Side-chain changes in a minibinder for a thiol:disulfide interchange protein

The target is a thiol:disulfide interchange protein from Enterobacterales.

Target sequence: MKNKIHLSLISLALAFTTAHAHANYADIEKTNTQTVFNQEALKAHPTKTPDIPKFLLPSNGIIALNNNGSLQLLTSNGRFVIKGTLYDTWAKKDLTSFEEIQKYGSIIPVKNLNIKMDDLQSATWGKGPKQTIIFTDPFCVQCHETLQQLNDLDPEKYTVHVLSVGVLNSDSQQRNFELYCAKDRYRADRAIITGNNSVRFEQIENCDREALMKREITAQVFGVSMIPFIIRDDGTYNVGKPVEGLKSFLESGK

Starting binder sequence: MTISERINEFLIKFFELASGYLDKIEKLTFNELIDILYKGFKLFLKYEGSDDQDEKILKHIDKVFS

Structure prediction before any mutation:
């Protein structure tokens, strides 16, 4: 049984007390340094120790190891080691080596999945043939730094679908509902894309949250545990703000 | 708990309960899978704290895949 269930209940109770305060969202963002939103993912993040090659699977809690040429799968707390093969249900393939796991596990094959972005109500930037997905949170500073780099891209070469999820805390969840339920969808999408938290939005009465819930389910099915999370046209993804910049990451794709 | 934390808890429960149908889940399109998960998540929320939550979710799974 996981002890973290009790902490989640406490966090939910605190969330309800702050939602109606008409807070200055820009001030909340400036102090928010959090990028990790799933405690199980914290346990699974590979260390930088150089003693063996490691790869975090885009699921919760499993690290593939190349231990002197032997494939091993380590569970999140390090207690259990699985010895065997990994079946990838998307590739429909047994992955029998560390190199195969890294190759297939580093790809989210968005084109092959035939995802309907309208069903997720993305905020869309650009009109180019190269498709990119960026998962963000309204109060994620590193997400907004990444989104500012859209200005470095050719909007005739790239289409970027920004999928805002309310994952960092209760304030993020409340702001994300406000953005999603905004009567002025165009202005709310622009606020998402530009990271603008200085504006409030008039709300749709009886807002249907289906697309928002599907967006958040999709994020977790993709194994998103940190934001920003960027999937470029060839399906290669980047966890966090790209170290060499957004344009460089997108253009290094095959 | 945020919605994201509830989704995480639900997904763990869903795939555990659906473990007998993994070959059929593999054949779904992605959009079919997300729709099935969304409908299951609505049941998860509706019966949160109820003793028969697992049974309600399992009936949904059986109805979809049987």
């Amino acid at each position: 049984m996981k002890n973290k269930i009790h902490l989640s209940l406490i966090s939910l109770a605190l969330a309800f007390t702050t939602a109606h305060a008409h807070a200055n969202y820009a001030d909340i963002e400036k102090t928010n340094t959090q990028t990790v939103f799933n405690q199980e993912a914290l346990k699974a993040h590979p260390t930088k120790t150089p003693d063996i090659p490691k790869f975090l699977l885009p699921s919760n809690g499993i690290i593939a190891l190349n231990n002197n040429g032997s494939l091993q799968l380590l569970t999140s707390n390090g207690r259990f080691v699985i010895k065997g093969t990994l079946y990838d249900t998307w590739a429909k393939k047994d992955l029998t080596s560390f190199e195969e796991i890294q190759k297939y596990g580093s790809i989210i094959p968005v084109k092959n999945l035939n995802i309907k972005m309208d069903d997720l109500q993305s905020a869309t930037w650009g009109k180019g043939p190269k498709q990119t997905i960026i998962f963000t949170d309204p109060f994620c500073v590193q997400c907004h730094e990444t989104l500012q780099q859209l200005n470095d891209l050719d909007p005739e070469k790239y289409t970027v679908h920004v999928l805002s999820v309310g994952v960092l805390n209760s304030d993020s969840q409340q702001r994300n509902f406000e953005l999603y339920c905004a009567k002025d969808r165009y202005r709310a999408d622009r606020a998402i894309i530009t990271g603008n938290n200085s504006v409030r939005f008039e709300q749709i009465e009886n807002c249907d949250r289906e697309a928002l819930m599907k967006r958040e389910i999709t994020a977790q099915v993709f194994g998103v545990s940190m934001i920003p999370f960027i999937i470029r046209d060839d399906g290669t993804y980047n966890v966090g703000k790209p170290v060499e910049g957004l344009k460089s990451f997108l253009e290094s794709g095959k | 708990m945020t919605i994201s934390e509830r989704i995480n808890e639900f997904l763990i429960k869903f795939f555990e309960l659906a473990s007998g149908y993994l070959d059929k889940i593999e054949k779904l399109t992605f959009n079919e899978l997300i729709d099935i998960l969304y409908k299951g998540f609505k049941l998860f929320l509706k019966y949160e704290g109820s003793d028969d939550q697992d049974e309600k979710i399992l009936k949904h799974i059986d109805k979809v895949f049987s």

All structures and binding outcomes here are computed predictions, not measurements.

Round 1 changes the starting binder's threonine 2 to leucine and leucine 11 to valine. Thr2, in a loop, grazes target Asn169, Ser170 and Gln173; Leu11, in helix 1, meets target Gln220. The pair is predicted to stabilize the complex, and this design becomes the parent for further changes. Leu2 settles against all three neighbors, while Val11 keeps its contact. The binder shifts and loses hydrogen bonds to Gln220, so better packing may outweigh them.

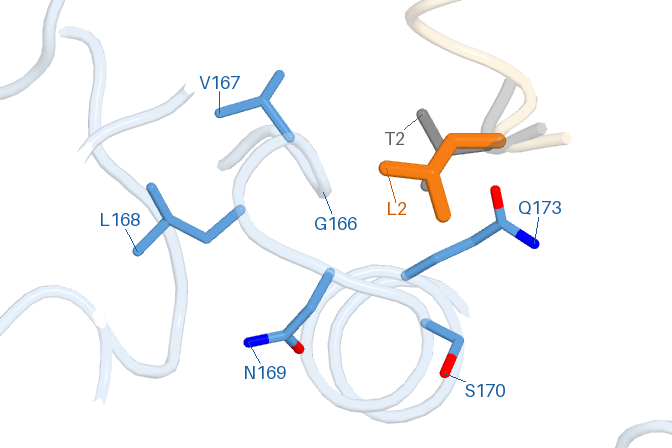
Threonine 2 to leucine near target Asn169, Ser170 and Gln173, with the old binder overlaid on the new pose, old side chain gray, new orange and target blue. Dashes in these pictures mark polar contacts in a single prediction; the description keeps to bonds found in a majority of the models.

Round 2 changes isoleucine 7 to valine, glutamate 26 to aspartate and tyrosine 38 to phenylalanine, in helices 1, 2 and 3 respectively. Ile7 touches target Glu216 and Ile217, Glu26 hydrogen-bonds to target Tyr87 and Lys92, and Tyr38 lies against target Glu210, Met213, Lys214 and Ile217. The predicted effect on binding is unfavorable. These contacts survive, and Asp26 adds a salt bridge to Lys92, leaving the decline without a clear explanation.

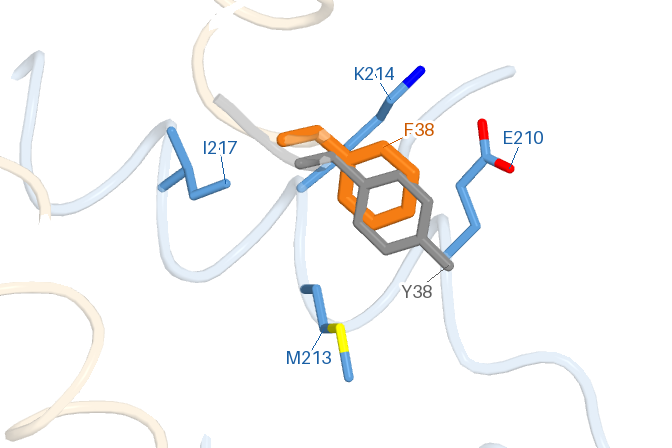
Tyrosine 38 to phenylalanine beside target Glu210, Met213, Lys214 and Ile217.

Round 3 changes arginine 6 to isoleucine and aspartate 35 to lysine. Arg6 has no lasting target contact; Asp35, in helix 3, forms a salt bridge with target Lys214 near Glu210. If both are introduced, binding is expected to weaken greatly. Lys35 only brushes Lys214. Replacing a salt bridge with two positive charges probably costs more than relieving repulsion from Glu210 gains.

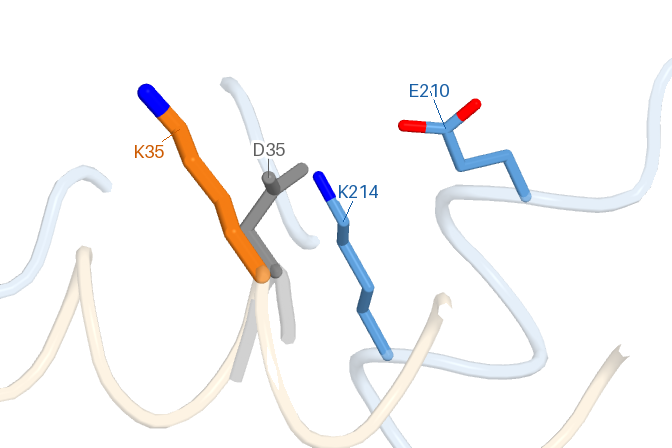
Aspartate 35 to lysine near target Glu210 and Lys214.

Round 4 changes asparagine 8 to serine, glutamate 26 to isoleucine and leucine 45 to glutamate. Asn8 touches target Gln220, Glu26 bonds to target Tyr87 and Lys92, and Leu45 has no regular target partner. With these, the binder is predicted to hold the target about as firmly, and the parent stays. In a shifted pose, Ser8 hydrogen-bonds to Gln220, while Ile26 rests on target Tyr87 and Thr89 and keeps the backbone bond to Lys92. The hydrogen bond to Tyr87 seems replaceable.

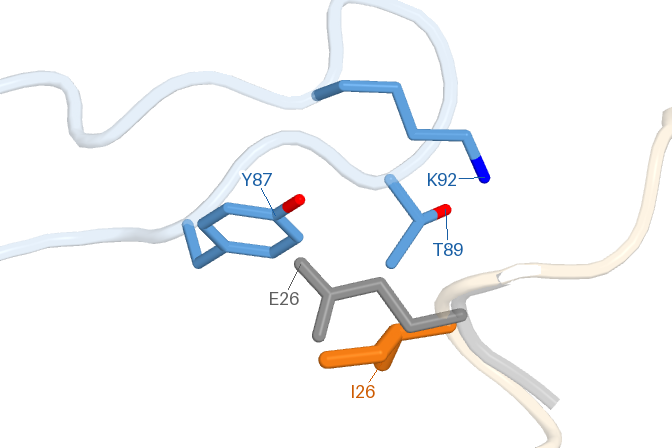
Glutamate 26 to isoleucine, overlaid, near target Tyr87, Thr89 and Lys92.

Round 5 changes leucine 2 to isoleucine and phenylalanine 41 to histidine. Leu2 sits against target Asn169, Ser170 and Gln173; Phe41, in helix 3, skims target Met213 and Ile217. Carrying both, the binder is greatly impaired in predicted binding relative to the parent. The pose moves, Ile2 leaves leucine's partners, and binder Ile3 loses its backbone bond to Gln173. His41 meets Ile217. Either the loosened loop or a polar ring on a nonpolar surface could be responsible.

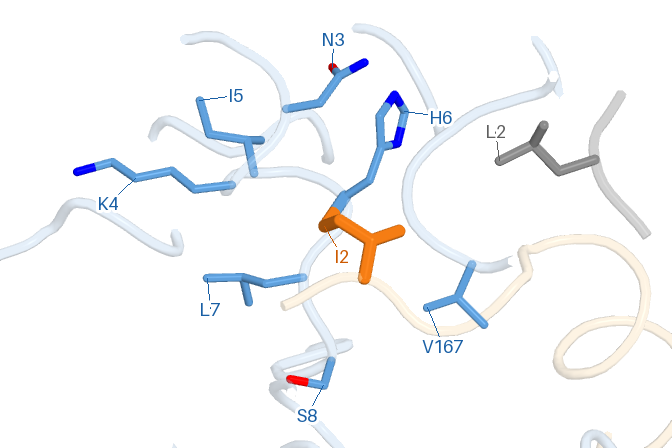
Leucine 2 to isoleucine, overlaid, with target Val167 and Asn3 through Ser8.

Round 6 changes asparagine 8 to alanine, glutamate 9 to isoleucine and isoleucine 12 to aspartate, all in helix 1. Asn8 touches target Gln220, Ile12 touches target Leu42, and Glu9 has no consistent contact. The computed outcome is a more stable complex, and this design becomes the parent. The binder repositions, with Ala8 just reaching Gln220, Asp12 grazing target Asn60 and Ile9 unengaged. These lighter contacts do not explain the gain, though alanine may help by favoring a helix.

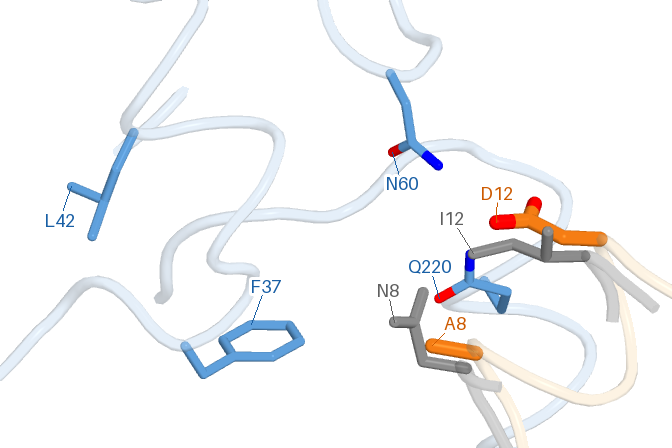
Asparagine 8 to alanine and isoleucine 12 to aspartate, with target Leu42, Asn60 and Gln220.

Round 7 changes serine 4 to methionine and phenylalanine 30 to histidine. Ser4, in helix 1, touches target Val167; Phe30, in helix 3, nestles among target Leu113, Ile115, Thr218, Val221 and Phe222. The predicted effect is strongly unfavorable for binding. Met4 adds contacts, and His30 hydrogen-bonds to Thr218 but loses Val221. This largely hydrophobic patch probably cannot repay the cost of stripping water from histidine.

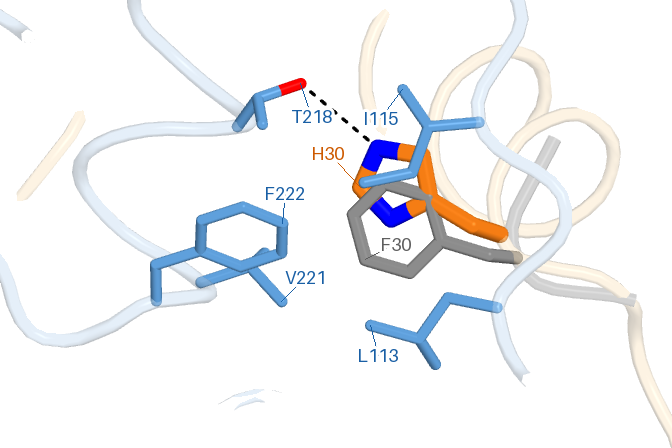
Phenylalanine 30 to histidine among target Leu113, Ile115, Thr218, Val221 and Phe222.

Round 8 changes isoleucine 3 to lysine and alanine 8 to threonine. Ile3, in helix 1, leans on target Gln173 and Met213; Ala8 grazes target Gln220. If these are introduced, modelled binding weakens sharply. The pose shifts, and Lys3 keeps the backbone bond to Gln173 but lies against target Phe177 instead. Thr8 hydrogen-bonds to Gln220, as serine did in round 4 without a net penalty, which suggests that losing isoleucine's packing matters more.

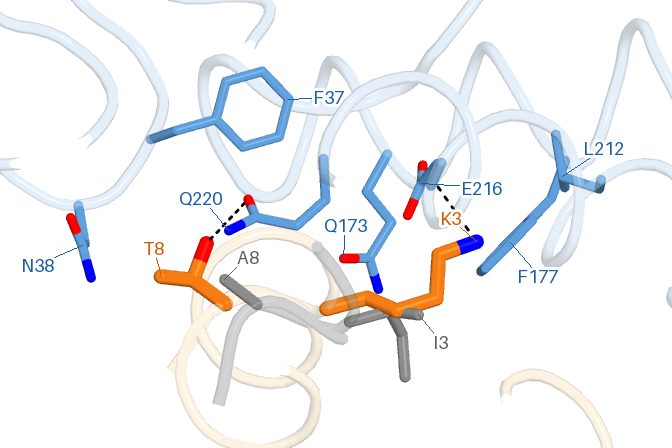
Isoleucine 3 to lysine and alanine 8 to threonine, with target Asn38, Gln173, Phe177 and Gln220.

Round 9 changes leucine 2 to valine and phenylalanine 41 to methionine. Leu2 contacts target Asn169, Ser170 and Gln173; Phe41 brushes target Met213 and Ile217. With this pair, the binder is predicted to hold far less firmly. Val2 retains its neighbors and Met41 engages Met213, but binder Ile3 loses Met213 and binder Tyr38 loses Ile217. The damage may come from disturbing adjacent packing.

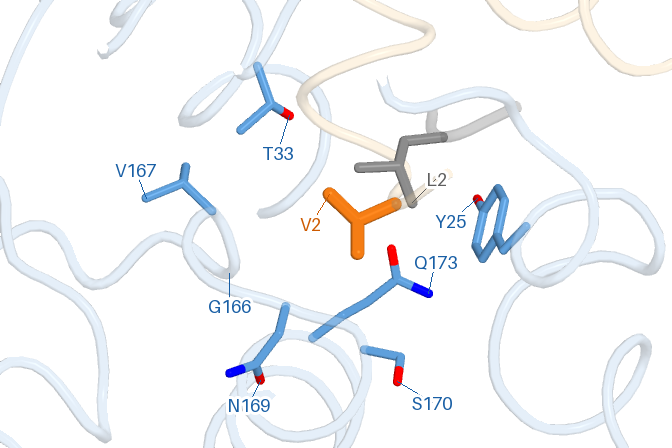
Leucine 2 to valine near target Asn169, Ser170 and Gln173.

Round 10 changes leucine 2 to arginine, serine 4 to alanine and tyrosine 38 to phenylalanine. Leu2 and Ser4 contact the target between Val167 and Gln173, and Tyr38 between Glu210 and Ile217. Carrying all three, the binder falls far below the parent in predicted binding. Ala4 and Phe38 preserve their contacts, whereas Arg2 keeps only target Asn169. Poorer loop packing is plausible, although tyrosine's missing hydroxyl could matter, as it might in round 2.

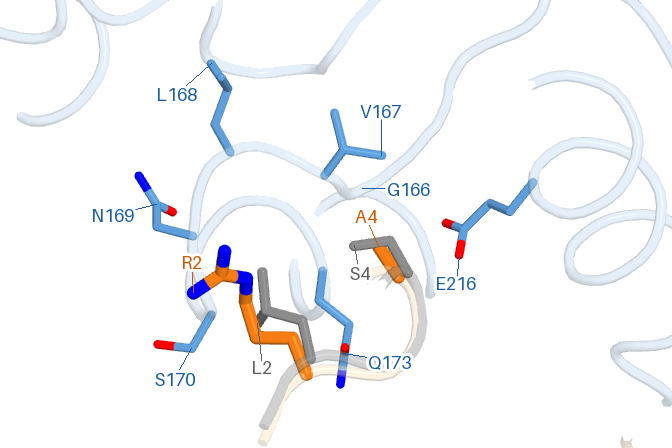
Leucine 2 to arginine and serine 4 to alanine, with target Val167, Asn169, Ser170 and Gln173.

Round 11 changes isoleucine 7 to valine and leucine 37 to arginine. Both old residues touch target Ile217, and Ile7 also meets target Glu216 and Gln220. The computed outcome is a much less stable complex. The replacements keep those partners, but the pose moves and binder Tyr38 loses Ile217. Charged arginine probably suits that nonpolar side chain poorly, and the smaller valine may contribute.

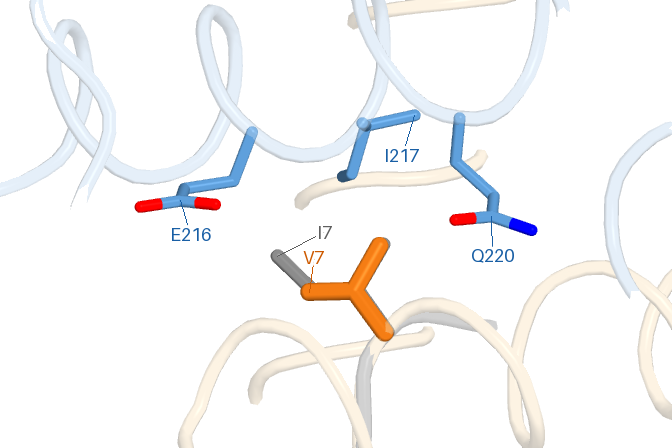
Isoleucine 7 to valine, overlaid, against target Glu216, Ile217 and Gln220.

Round 12 changes leucine 2 to isoleucine and tyrosine 38 to glutamate. Leu2 rests on target Asn169, Ser170 and Gln173; Tyr38 spans target Glu210, Met213, Lys214 and Ile217. The modelled effect on binding is very unfavorable. Ile2 keeps leucine's partners this time, while Glu38 loses Met213 and puts negative charge beside Glu210. Repulsion and the lost ring are the likelier causes.

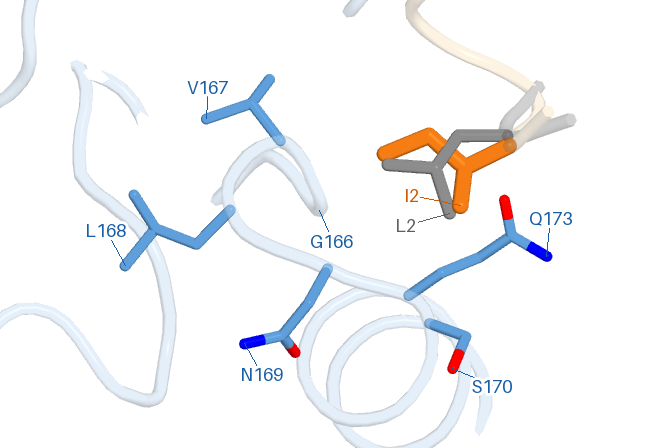
Leucine 2 to isoleucine near target Val167, Asn169, Ser170 and Gln173.

Round 13 changes leucine 2 to alanine, valine 11 to alanine and aspartate 12 to asparagine. Leu2 covers the patch around target Ser170, Val11 meets target Gln220, and Asp12 skims target Asn60. If these are introduced, binding is expected to weaken greatly. In a shifted pose, Ala11 retains Gln220, Asn12 grazes target Lys43 and Ala44, and Ala2 scarcely reaches target Gln173. A methyl group seems too small to replace leucine.

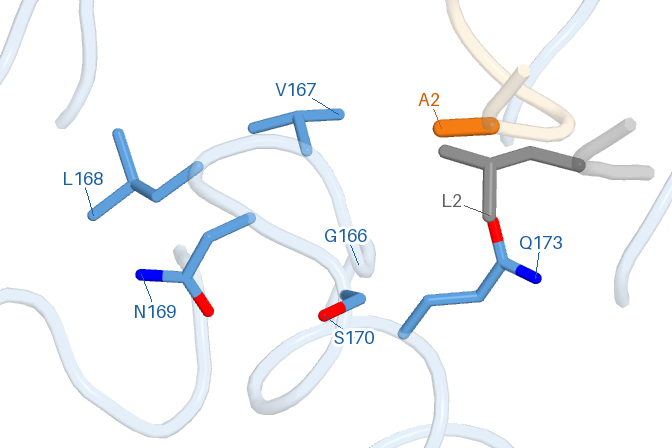
Leucine 2 to alanine near target Asn169, Ser170 and Gln173.

Round 14 changes isoleucine 7 to histidine and asparagine 31 to leucine. Ile7 touches target Glu216, Ile217 and Gln220; Asn31, in helix 3, hydrogen-bonds to the backbone of target Asn114. With both, the binder is predicted to grip much less firmly. The pose moves, His7 loses Gln220, and Leu31 touches Asn114 without bonding. Leucine's side chain cannot form hydrogen bonds, which may explain part of the loss.

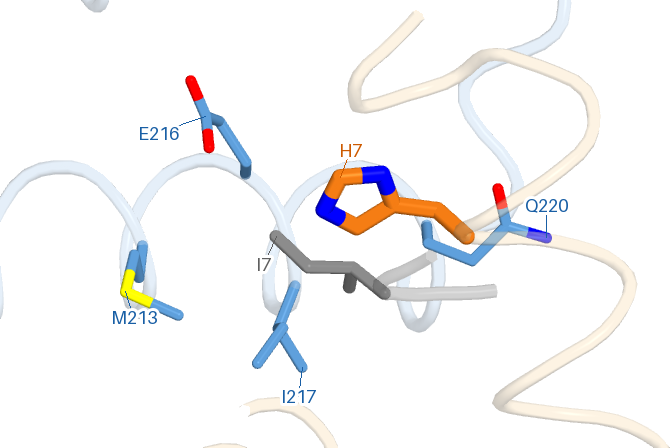
Isoleucine 7 to histidine beside target Met213, Glu216, Ile217 and Gln220.

Round 15 changes leucine 2 to tyrosine and isoleucine 34 to leucine. Leu2 meets target Asn169, Ser170 and Gln173; Ile34, in helix 3, meets target Lys214. Carrying these, the binder is impaired in predicted binding relative to the parent. Leu34 adds target Ile217, but Tyr2 loses Gln173, perhaps because a flat ring fits this patch less well.

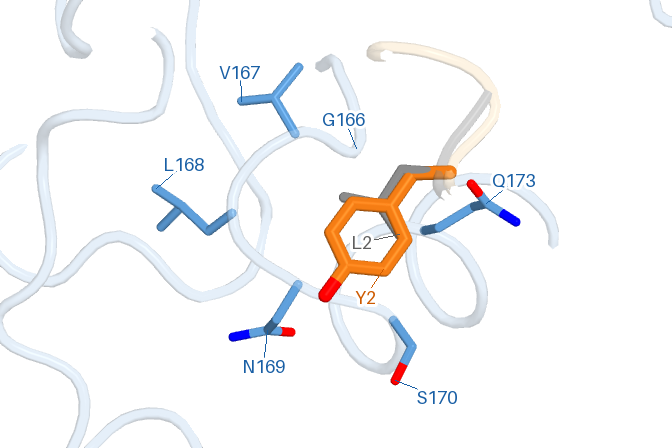
Leucine 2 to tyrosine near target Asn169, Ser170 and Gln173.

Round 16 changes serine 4 to aspartate, phenylalanine 30 to tryptophan and isoleucine 34 to alanine. Ser4 touches target Val167, Phe30 occupies the hydrophobic patch around target Phe222, and Ile34 touches target Lys214. Together they are predicted to destabilize the complex severely. Trp30 keeps the patch and adds hydrogen bonds to target Leu113 and Thr218, and Asp4 adds target Phe37. However, Ala34 nearly loses Lys214, and binder Leu2 loses target Ser170 and Gln173. The bulkier ring may drive the accompanying shift in pose.

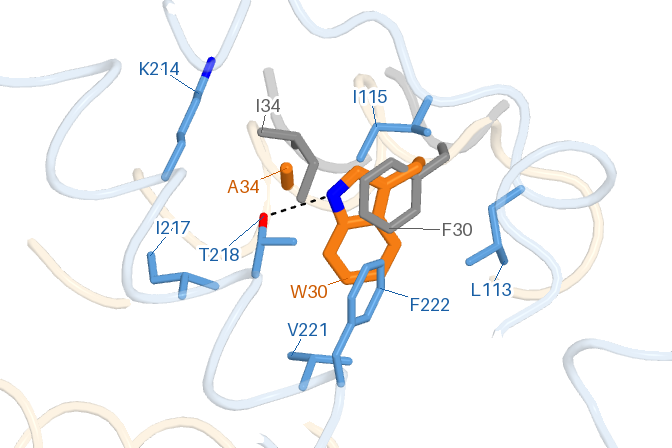
Phenylalanine 30 to tryptophan and isoleucine 34 to alanine, with target Leu113, Lys214, Thr218 and Phe222.

The best design comes from round 6 and is predicted to bind far better than the start. It carries threonine 2 to leucine, asparagine 8 to alanine, glutamate 9 to isoleucine, leucine 11 to valine and isoleucine 12 to aspartate.

Final binder sequence: MLISERIAIFVDKFFELASGYLDKIEKLTFNELIDILYKGFKLFLKYEGSDDQDEKILKHIDKVFS

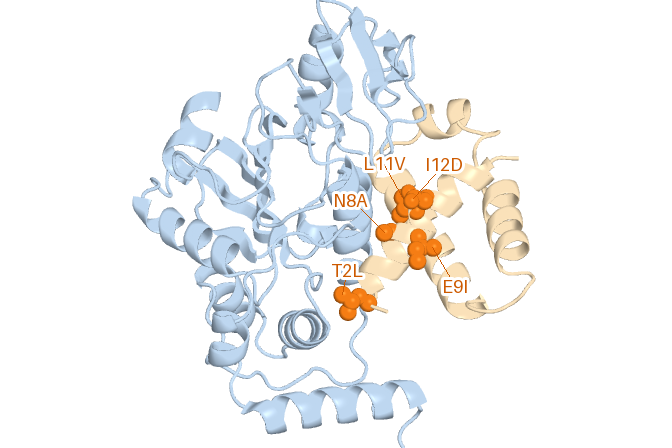
The final complex, target pale blue and binder pale orange, with side chains that differ from the start as orange spheres.

Because changes always come in groups, preferences at single positions are inferences. The predictions favor leucine at binder position 2, against target Asn169, Ser170 and Gln173. They favor hydrophobic packing from binder Ile3, Ile7, Val11, Ile34, Leu37 and Tyr38 along the target helix bearing Met213, Ile217 and Gln220, with binder Phe30 in the patch around target Leu113 and Phe222. Among polar contacts, they favor keeping binder Asn31 bonded to the target backbone and binder Asp35 paired with target Lys214. Binder positions 8 and 26 appear more tolerant.

The predictions disfavor charge at binder positions 2, 3, 37 and 38, positive charge at 35, histidine at 7 or 30, and new hydrogen bonds gained at the expense of existing packing.